# An antibody Fv modelled against a bacterial histidine kinase

The starting design was a 220-residue antibody Fv set against a histidine kinase from the Terrabacteria group, possibly a single domain of that protein. Nothing described here was made or assayed; all structures and binding effects were computed.

Target sequence: MKVRVETIADLNETEIVVRCPERDEEVERVVSALGFFEKAVMARKDGRTFRIPPADIYYFEAVDDKTYVCLRKDVCETTMRLYEIESLFRGSTFLRVNRNTIVDAAKIRSFKSALNGRMEARLENGEAIEISRAYVSALKLMLGGRGK

Starting design: VH: DVQLQESGPSLVKPSQTLSLTCSVTGDSITHDEWSWIRKFPGNRLEYMGFVNSSGVTDYNPSLKSRISITRDTSKNQYYLDLNSVTTEDTATYYCANLERGYWGQGTLVTVSA VL: DIVLTQSPATLSVTPGNSVSLSCRASQSVKRNLHWYQQKSHESPRLLIKYASTLVSGIPSRFSGSGSGTDFTLSINSVETEDFGMYFCQQDKSELITFGGGTKLEIK

A model of the two together, with the target as the first chain:
């Protein structure tokens, strides 16, 4: 699959064009992934409401009956529950990793082992997320299973 | 209004498998986390395990070799199987959504020869 | 495993008086501590979630406080319908655990 980026100074909005001889399974996977990038999460901070693109989201966390959208350096609150977030992002790189956390696996820099089959994931922004043993295998598979 | 109801046998013989069904109405079992809890004589509560919105399961380590929790999303039901039961498994079994505070009525299961 | 120790095991009170029930965790559960009431022949009823958040429909005479390892459920002016068992529950760890319970009974 070839990828080409053209800079057009007077373009009103960014376009993505998929050119293919036939709309096969590989093309459908690419289109589905692009659809997830077009989705947005509405979140609040300091009395303001923001539309947050999925690419900016590092993880979601439920704390004290509230759900937070955690960005590179900032935190906002959403009214969505974790199960709604899972449904919205089905088939994406967002994965539940413990009872209270959904992380974008694309933002994970590294892992280390923890006790009782758990793992710690270090995110690209330096934050650490605990991965419960029930989710370790699924996360490893999503990341391509290096050394399976 | 979400309702949960346990069903299954009230008497199981030792070494057999205890099998229970939780029927959920008012919400989809593809939302949240759905659990099994049991209450022993003497009022001790034990968390047994869950199945979540994505079908991921996890179990109390003390039961891990004997327990299975499954679901059927088309029937909006989830299930408990506990293998190789003994009289120590006599308890009232509840299905529950702990986060939202929804519990079934409970079903007493007696394990006796 | 996180052990939750409730005290006292039994608490006798005259209706109209106020009481406090204790739950102590063997290690910090932060605010991931919830309180249930269970009356005879009934299912557990969630009263307080996340240490202090009163569940919708629960009377305001119930309140919760604490964080970390020490938690308290308070009932202001106990009514006759409040007698029964009270349990704490934590979900900070992967394994959910419950306390042994406190029986609230008429004095």
């Amino acid at each position: 699959m070839k990828v080409r980026v053209e800079t057009i100074a007077d373009l009103n909005e960014t376009e993505i064009v998929v050119r293919c001889p036939e709309r096969d399974e590989e093309v459908e996977r690419v289109v589905s992934a692009l659809g997830f990038f077009e989705k947005a999460v509405m979140a609040r901070k300091d009395g303001r409401t923001f539309r947050i693109p999925p690419a900016d989201i590092y993880y979601f966390e439920a704390v004290d009956d509230k759900t937070y959208v955690c960005l590179r350096k900032d935190v906002c609150e959403t009214t969505m529950r974790l199960y709604e977030i899972e449904s919205l992002f089905r088939g994406s790189t967002f994965l539940r990793v413990n009872r209270n956390t959904i992380v974008d696996a694309a933002k994970i820099r590294s892992f280390k082992s923890a006790l009782n089959g758990r793992m710690e994931a270090r995110l690209e922004n330096g934050e650490a997320i605990e991965i419960s043993r029930a989710y370790v295998s699924a996360l490893k598979l999503m990341l391509g299973g290096r050394g399976k | 209004d979400v309702q949960l109801q346990e069903s299954g046998p009230s008497l199981v013989k030792p070494s057999q498998t205890l099998s229970l069904t939780c029927s959920v109405t008012g919400d989809s079992i593809t939302h949240d986390e759905w659990s099994w809890i049991r209450k022993f004589p003497g009022n001790r509560l034990e968390y047994m395990g869950f199945v979540n919105s994505s079908g991921v399961t996890d179990y109390n380590p003390s039961l891990k070799s004997r327990i299975s929790i499954t679901r059927d999303t088309s029937k909006n039901q989830y299930y408990l199987d506990l293998n190789s039961v003994t009289t120590e498994d006599t308890a009232t079994y509840y299905c529950a959504n702990l986060e939202r505070g929804y519990w079934g009525q409970g079903t007493l299961v007696t394990v006796s020869a | 495993d996180i052990v939750l120790t409730q005290s006292p095991a039994t608490l006798s009170v005259t209706p109209g008086n106020s009481v406090s029930l204790s739950c102590r965790a063997s290690q910090s559960v932060k605010r991931n501590l919830h309180w249930y009431q269970q009356k005879s022949h009934e299912s557990p009823r969630l009263l307080i979630k996340y240490a202090s958040t009163l569940v919708s429909g629960i009377p305001s005479r119930f309140s919760g406080s604490g964080s970390g390892t020490d938690f308290t459920l308070s009932i202001n002016s106990v009514e006759t319908e409040d007698f029964g068992m009270y349990f704490c529950q934590q979900d900070k760890s992967e394994l959910i655990t419950f306390g042994g319970g406190t029986k609230l009974e008429i004095k």

Residues are numbered sequentially along each chain. Heavy CDR-H1 lay against target Tyr83 and Arg99, while CDR-H2 reached target Glu86 and the loop from Arg133 to Tyr135. The light chain met target Asp64 and Asp65, and its CDR-L3 touched target Arg99, Arg118, Ser132 and Arg133. Each candidate was built on and compared with the reference, the best design up to that point.

## 1. Light Glu94→Asp

Light Glu94→Asp, in CDR-L3, was predicted to strengthen binding and became the reference. Aspartate kept the salt bridge to target Arg133 and the hydrogen bonds to Ser132 and the Arg133 backbone. It added packing against Arg133, although its own backbone no longer bonded to target Arg99. The shorter acid may fit this basic site more snugly.

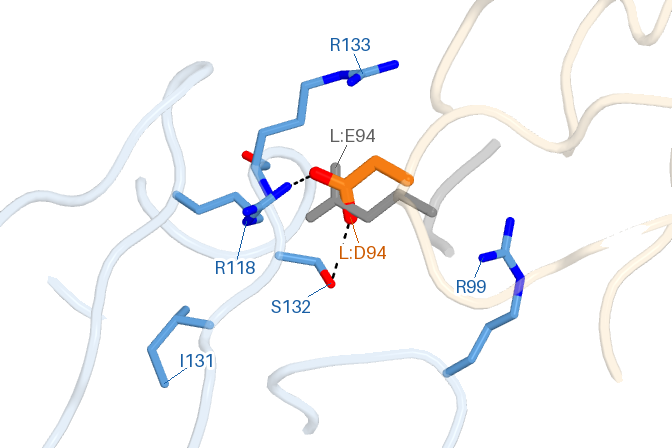
Light Glu94→Asp beside target Arg118, Ser132 and Arg133, with the old side chain gray, the new one orange and target residues blue. Only one of the repeated predictions is pictured each time, with dashes for its possible hydrogen bonds; only those that persist from model to model count as bonds in the text.

## 2. Heavy Thr30→Ser/Ser54→Gln

Computed binding went down with heavy Thr30→Ser/Ser54→Gln. Position 30 was peripheral with either residue. In CDR-H2, Ser54 had hydrogen-bonded to target Glu86, whereas glutamine lay against Tyr135 and Ala138. Heavy Asp32 also lost its salt bridge to target Arg81. The longer side chain may have shifted the loops, but the changes were not separated.

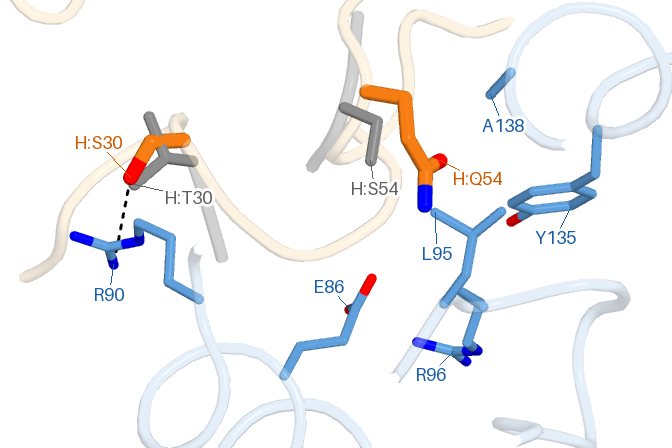
Heavy Thr30→Ser/Ser54→Gln near target Glu86, Arg90, Tyr135 and Ala138, with the old binder laid onto the new pose.

## 3. Heavy Glu33→Asn/Asn52→Asp

Heavy Glu33→Asn/Asn52→Asp gave a far better predicted binder, which became the reference. In CDR-H1, Asn33 replaced a salt bridge to target Arg99 with hydrogen bonds to that residue's backbone and to Arg96. Asp52 preserved the hydrogen bond to target Tyr135. Heavy Asp27 and the His31 backbone also engaged target Arg81. A compact amide, able to donate and accept hydrogen bonds, may seat the loop better, though neither change can be credited alone.

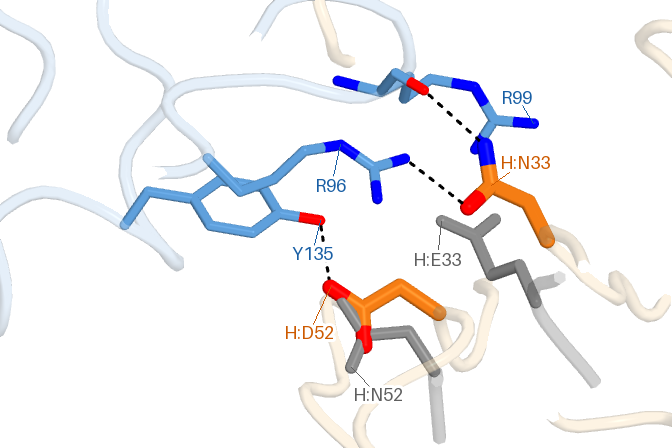
Heavy Glu33→Asn/Asn52→Asp with target Arg96, Arg99 and Tyr135.

## 4. Heavy Asp58→Leu

Heavy Asp58→Leu was predicted to be tolerated, with no clear gain, so the reference stood. Leucine still packed against target Ala134 but could not form the salt bridge to Arg133. That ion pair may contribute little, perhaps because light Asp94 also paired with the same arginine.

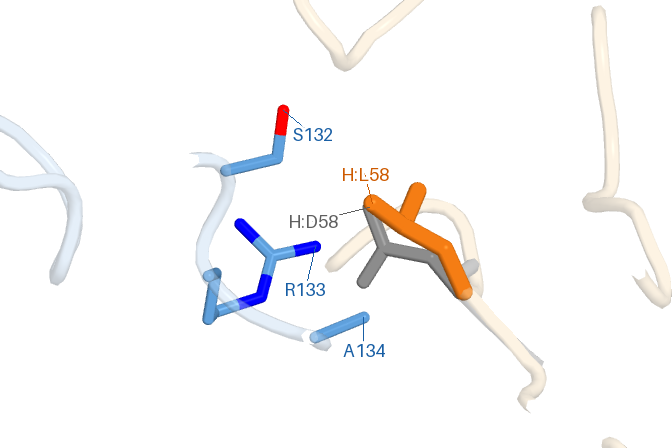
Heavy Asp58→Leu beside target Arg133 and Ala134.

## 5. Heavy Ser53→Arg

Heavy Ser53→Arg was predicted to be severely damaging and was discarded. Serine had hydrogen-bonded to target Glu86, but the arginine variant could not be placed reliably, so its contacts are unknown. Although arginine complements glutamate in charge, its bulk and the nearby target Arg96 may have counted against it.

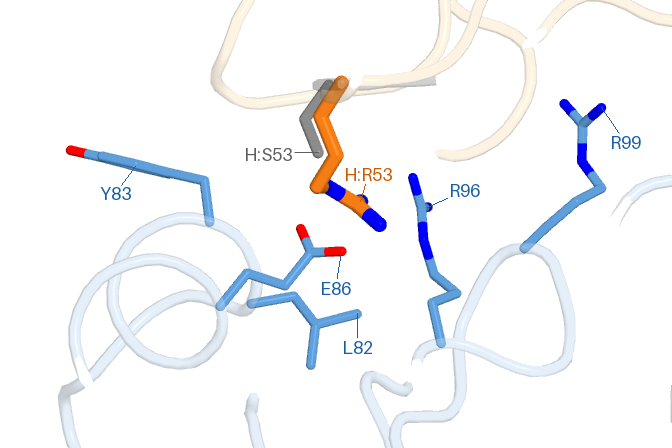
Heavy Ser53→Arg with target Tyr83, Glu86, Arg96 and Arg99.

## 6. Heavy Asp58→Met

Predicted binding was essentially unchanged by heavy Asp58→Met, and aspartate was retained. Like leucine, methionine gave up the salt bridge to target Arg133 and stayed against Ala134. Packing on this alanine appeared to serve about as well with or without a charge.

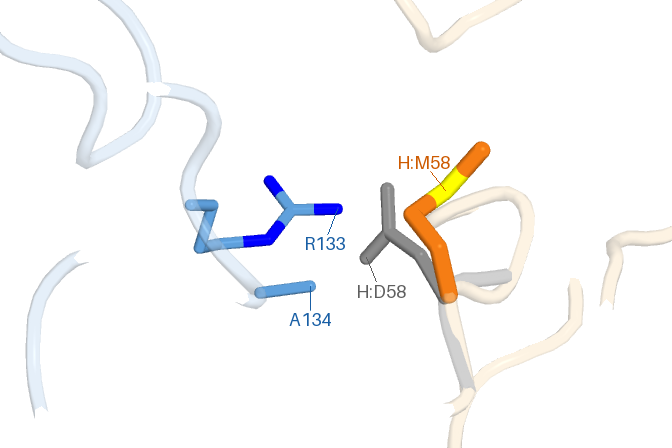
Heavy Asp58→Met beside target Arg133 and Ala134.

## 7. Heavy Phe50→Gln/light Ile96→Trp

Heavy Phe50→Gln/light Ile96→Trp was predicted to weaken binding greatly and was not kept. The CDR-H2 phenylalanine had packed against target Arg99 and Tyr135; glutamine offered only a hydrogen bond to Arg99. Light Trp96 lay against that arginine, as isoleucine had, while heavy Glu99 lost its salt bridge to it. Loss of the phenyl ring, crowding by tryptophan, or both could be responsible.

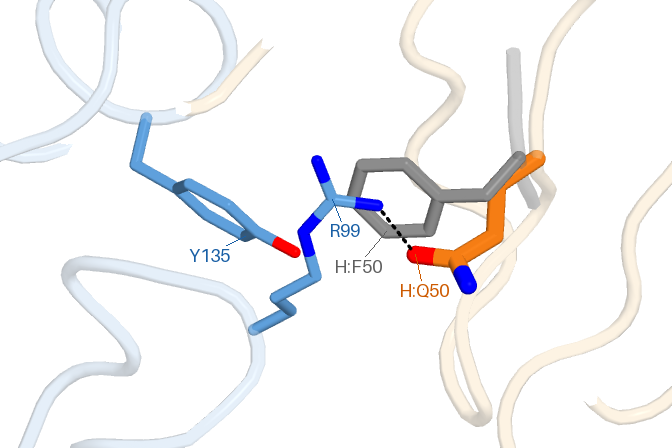
Heavy Phe50→Gln with target Arg99 and Tyr135.

## 8. Light Ser93→Asp/Leu95→Asn

Computed binding went up with light Ser93→Asp/Leu95→Asn, and this candidate became the reference. Asp93 only grazed target Asn116 and Arg118, and Asn95 only brushed Arg133, so direct contacts explain little. The effect may have been indirect: between them, light Asp94 recovered a hydrogen bond to target Ser132 that had lapsed in candidate 3. Heavy Ser35 also replaced heavy Tyr47 in bonding to target Arg99.

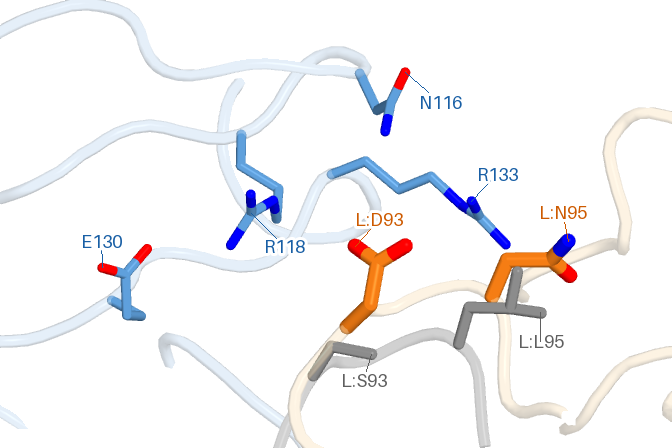
Light Ser93→Asp/Leu95→Asn near target Asn116, Arg118 and Arg133.

## 9. Heavy Ser35→Gly/Phe50→Val

Heavy Ser35→Gly/Phe50→Val was a poorer predicted binder than the reference. Glycine removed the hydroxyl that had bonded to target Arg99, and valine touched Arg99 without reaching Tyr135. Heavy Ser53 also lost its hydrogen bond to target Glu86. Shrinking both side chains probably left the space around the arginine underfilled.

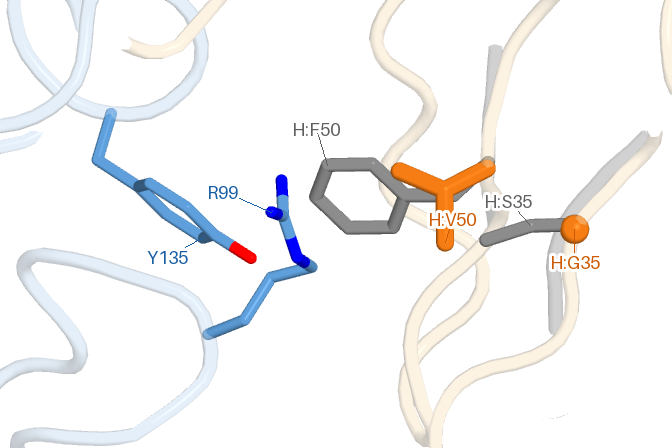
Heavy Ser35→Gly/Phe50→Val with target Arg99 and Tyr135.

## 10. Heavy Asn33→Glu/Glu99→Asp

Predicted binding was reduced by heavy Asn33→Glu/Glu99→Asp, and the reference stood. The restored Glu33 merely packed against target Arg99, without asparagine's hydrogen bonds to Arg96 and the Arg99 backbone. In CDR-H3, heavy Asp99 lost the salt bridge to target Arg99, presumably being too short. Either loss could matter, and added negative charge did not make up for them.

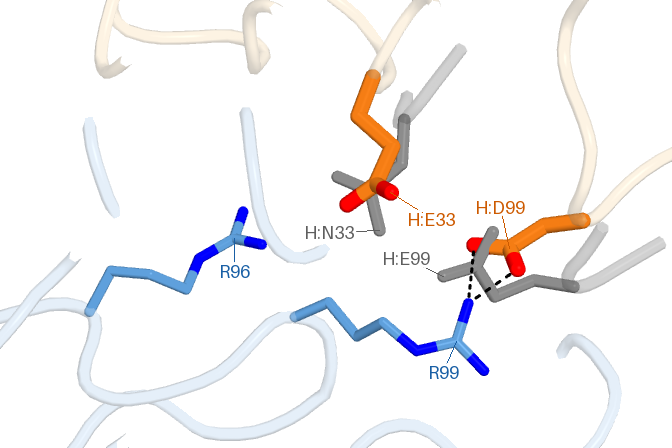
Heavy Asn33→Glu/Glu99→Asp with target Arg96 and Arg99.

## 11. Heavy Asp27→Leu/Thr57→Arg

Computed binding fell sharply with heavy Asp27→Leu/Thr57→Arg, which was discarded. Leu27 could not maintain the salt bridge to target Arg81, and the heavy His31 backbone lost its bond to the same residue. Arg57, like threonine, scarcely reached target Ala134. Release of Arg81 is the more visible explanation, although a new positive charge near a basic surface may also have contributed.

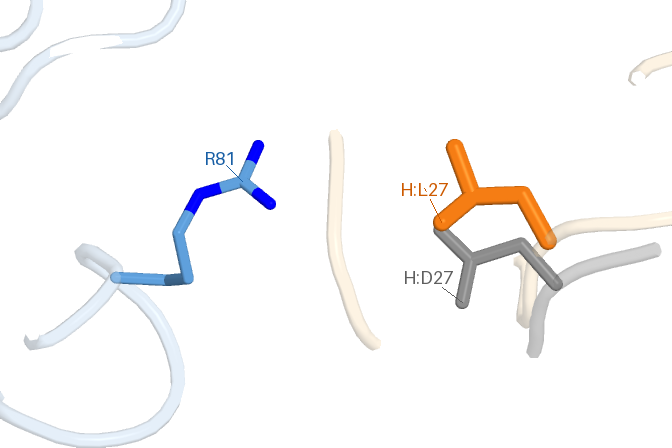
Heavy Asp27→Leu with target Arg81.

## 12. Heavy Ser54→Ala

Heavy Ser54→Ala left predicted binding about the same and was not carried forward. In this reference, Ser54 made only glancing contact with target Glu86, as did alanine. The hydroxyl therefore seemed dispensable. Together with candidate 2, this suggests that small size may matter more here than polarity.

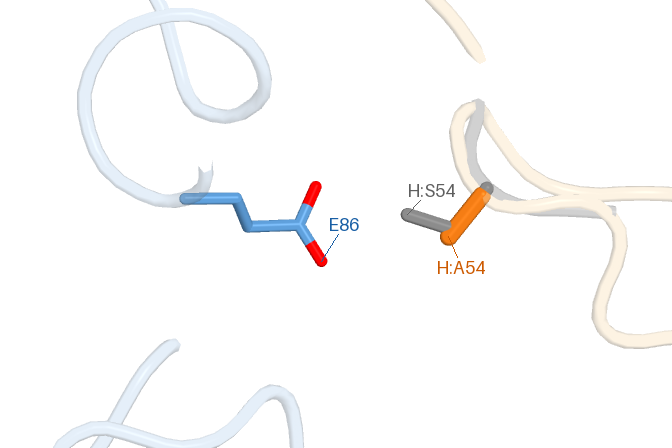
Heavy Ser54→Ala beside target Glu86.

## 13. Heavy Ser53→Asn/light Asp93→Thr

Heavy Ser53→Asn/light Asp93→Thr was predicted to be tolerated but did not displace the reference. Asn53 kept the hydrogen bond to target Glu86, added one to Arg96 and packed against Tyr83. Light Thr93 remained marginal, near target Arg118. Position 53 thus accommodated a modest neutral amide, though its extra contacts brought no net benefit in this pairing.

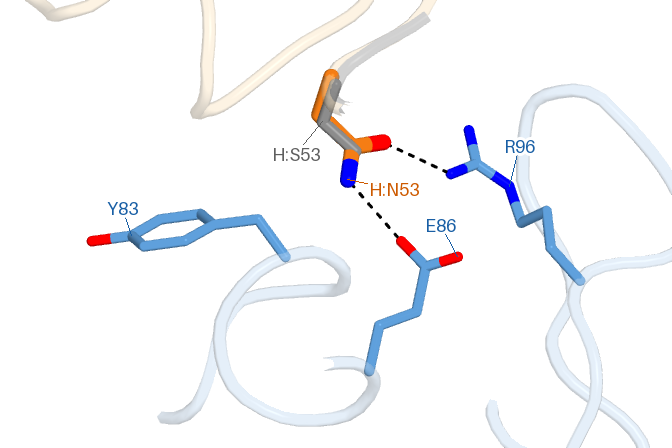
Heavy Ser53→Asn with target Tyr83, Glu86 and Arg96.

## 14. Heavy Phe50→Ile

Heavy Phe50→Ile was predicted to weaken binding and was not kept. Isoleucine packed against target Arg99 but missed Tyr135, and heavy Ser35 lost its bond to Arg99. A new salt bridge from light Asp91 to that arginine did not compensate. This single change isolated position 50, suggesting that hydrophobicity cannot substitute for the reach and flat face of the ring.

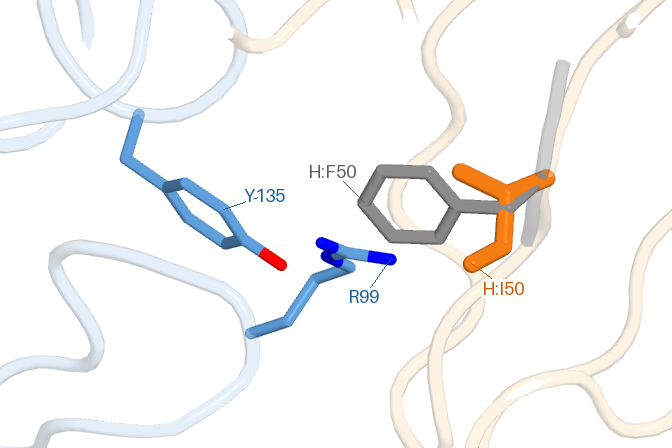
Heavy Phe50→Ile with target Arg99 and Tyr135.

## The final design and what the target favors

Candidate 8 was the best overall, a far better predicted binder than the start, with a confidently modelled interface. It carried heavy Glu33→Asn/Asn52→Asp and light Ser93→Asp/Glu94→Asp/Leu95→Asn.

Final design: VH: DVQLQESGPSLVKPSQTLSLTCSVTGDSITHDNWSWIRKFPGNRLEYMGFVDSSGVTDYNPSLKSRISITRDTSKNQYYLDLNSVTTEDTATYYCANLERGYWGQGTLVTVSA VL: DIVLTQSPATLSVTPGNSVSLSCRASQSVKRNLHWYQQKSHESPRLLIKYASTLVSGIPSRFSGSGSGTDFTLSINSVETEDFGMYFCQQDKDDNITFGGGTKLEIK

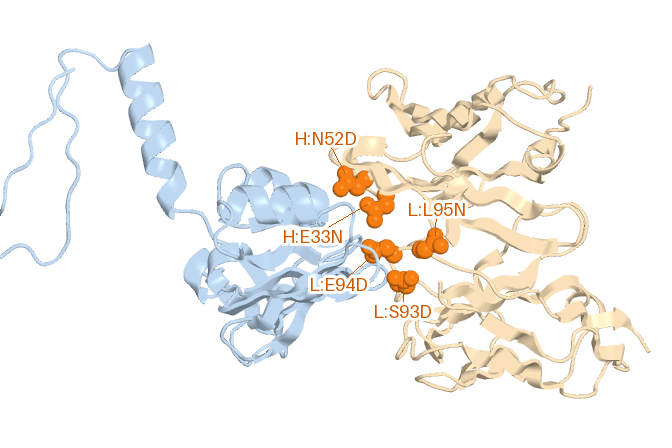
The whole final complex, with the target pale blue, the binder pale orange and side chains that differ from the start shown as orange spheres.

The predictions favored well-placed acids and compact polar groups against this arginine-rich surface, together with an aromatic ring at heavy position 50 spanning target Arg99 and Tyr135. Around target Arg96 and Arg99, they favored heavy Asn33, Ser35 and the longer acid Glu99, with heavy Asp52 bonding to target Tyr135 and heavy Asp27 pairing with target Arg81. These preferences rest on paired changes. Light position 94 favored the shorter acid, aspartate, against target Ser132 and Arg133, helped by the flanking Asp93/Asn95 pair.

Heavy position 53 accepted serine or asparagine facing target Glu86, position 54 serine or alanine, and position 58 aspartate, leucine or methionine. The predictions argued against arginine at heavy 53 and against replacing heavy Phe50 with a smaller, nonaromatic residue. Less certainly, they disfavored a long side chain at heavy 54, tryptophan at light 96, arginine at heavy 57 and removal of the acid facing target Arg81.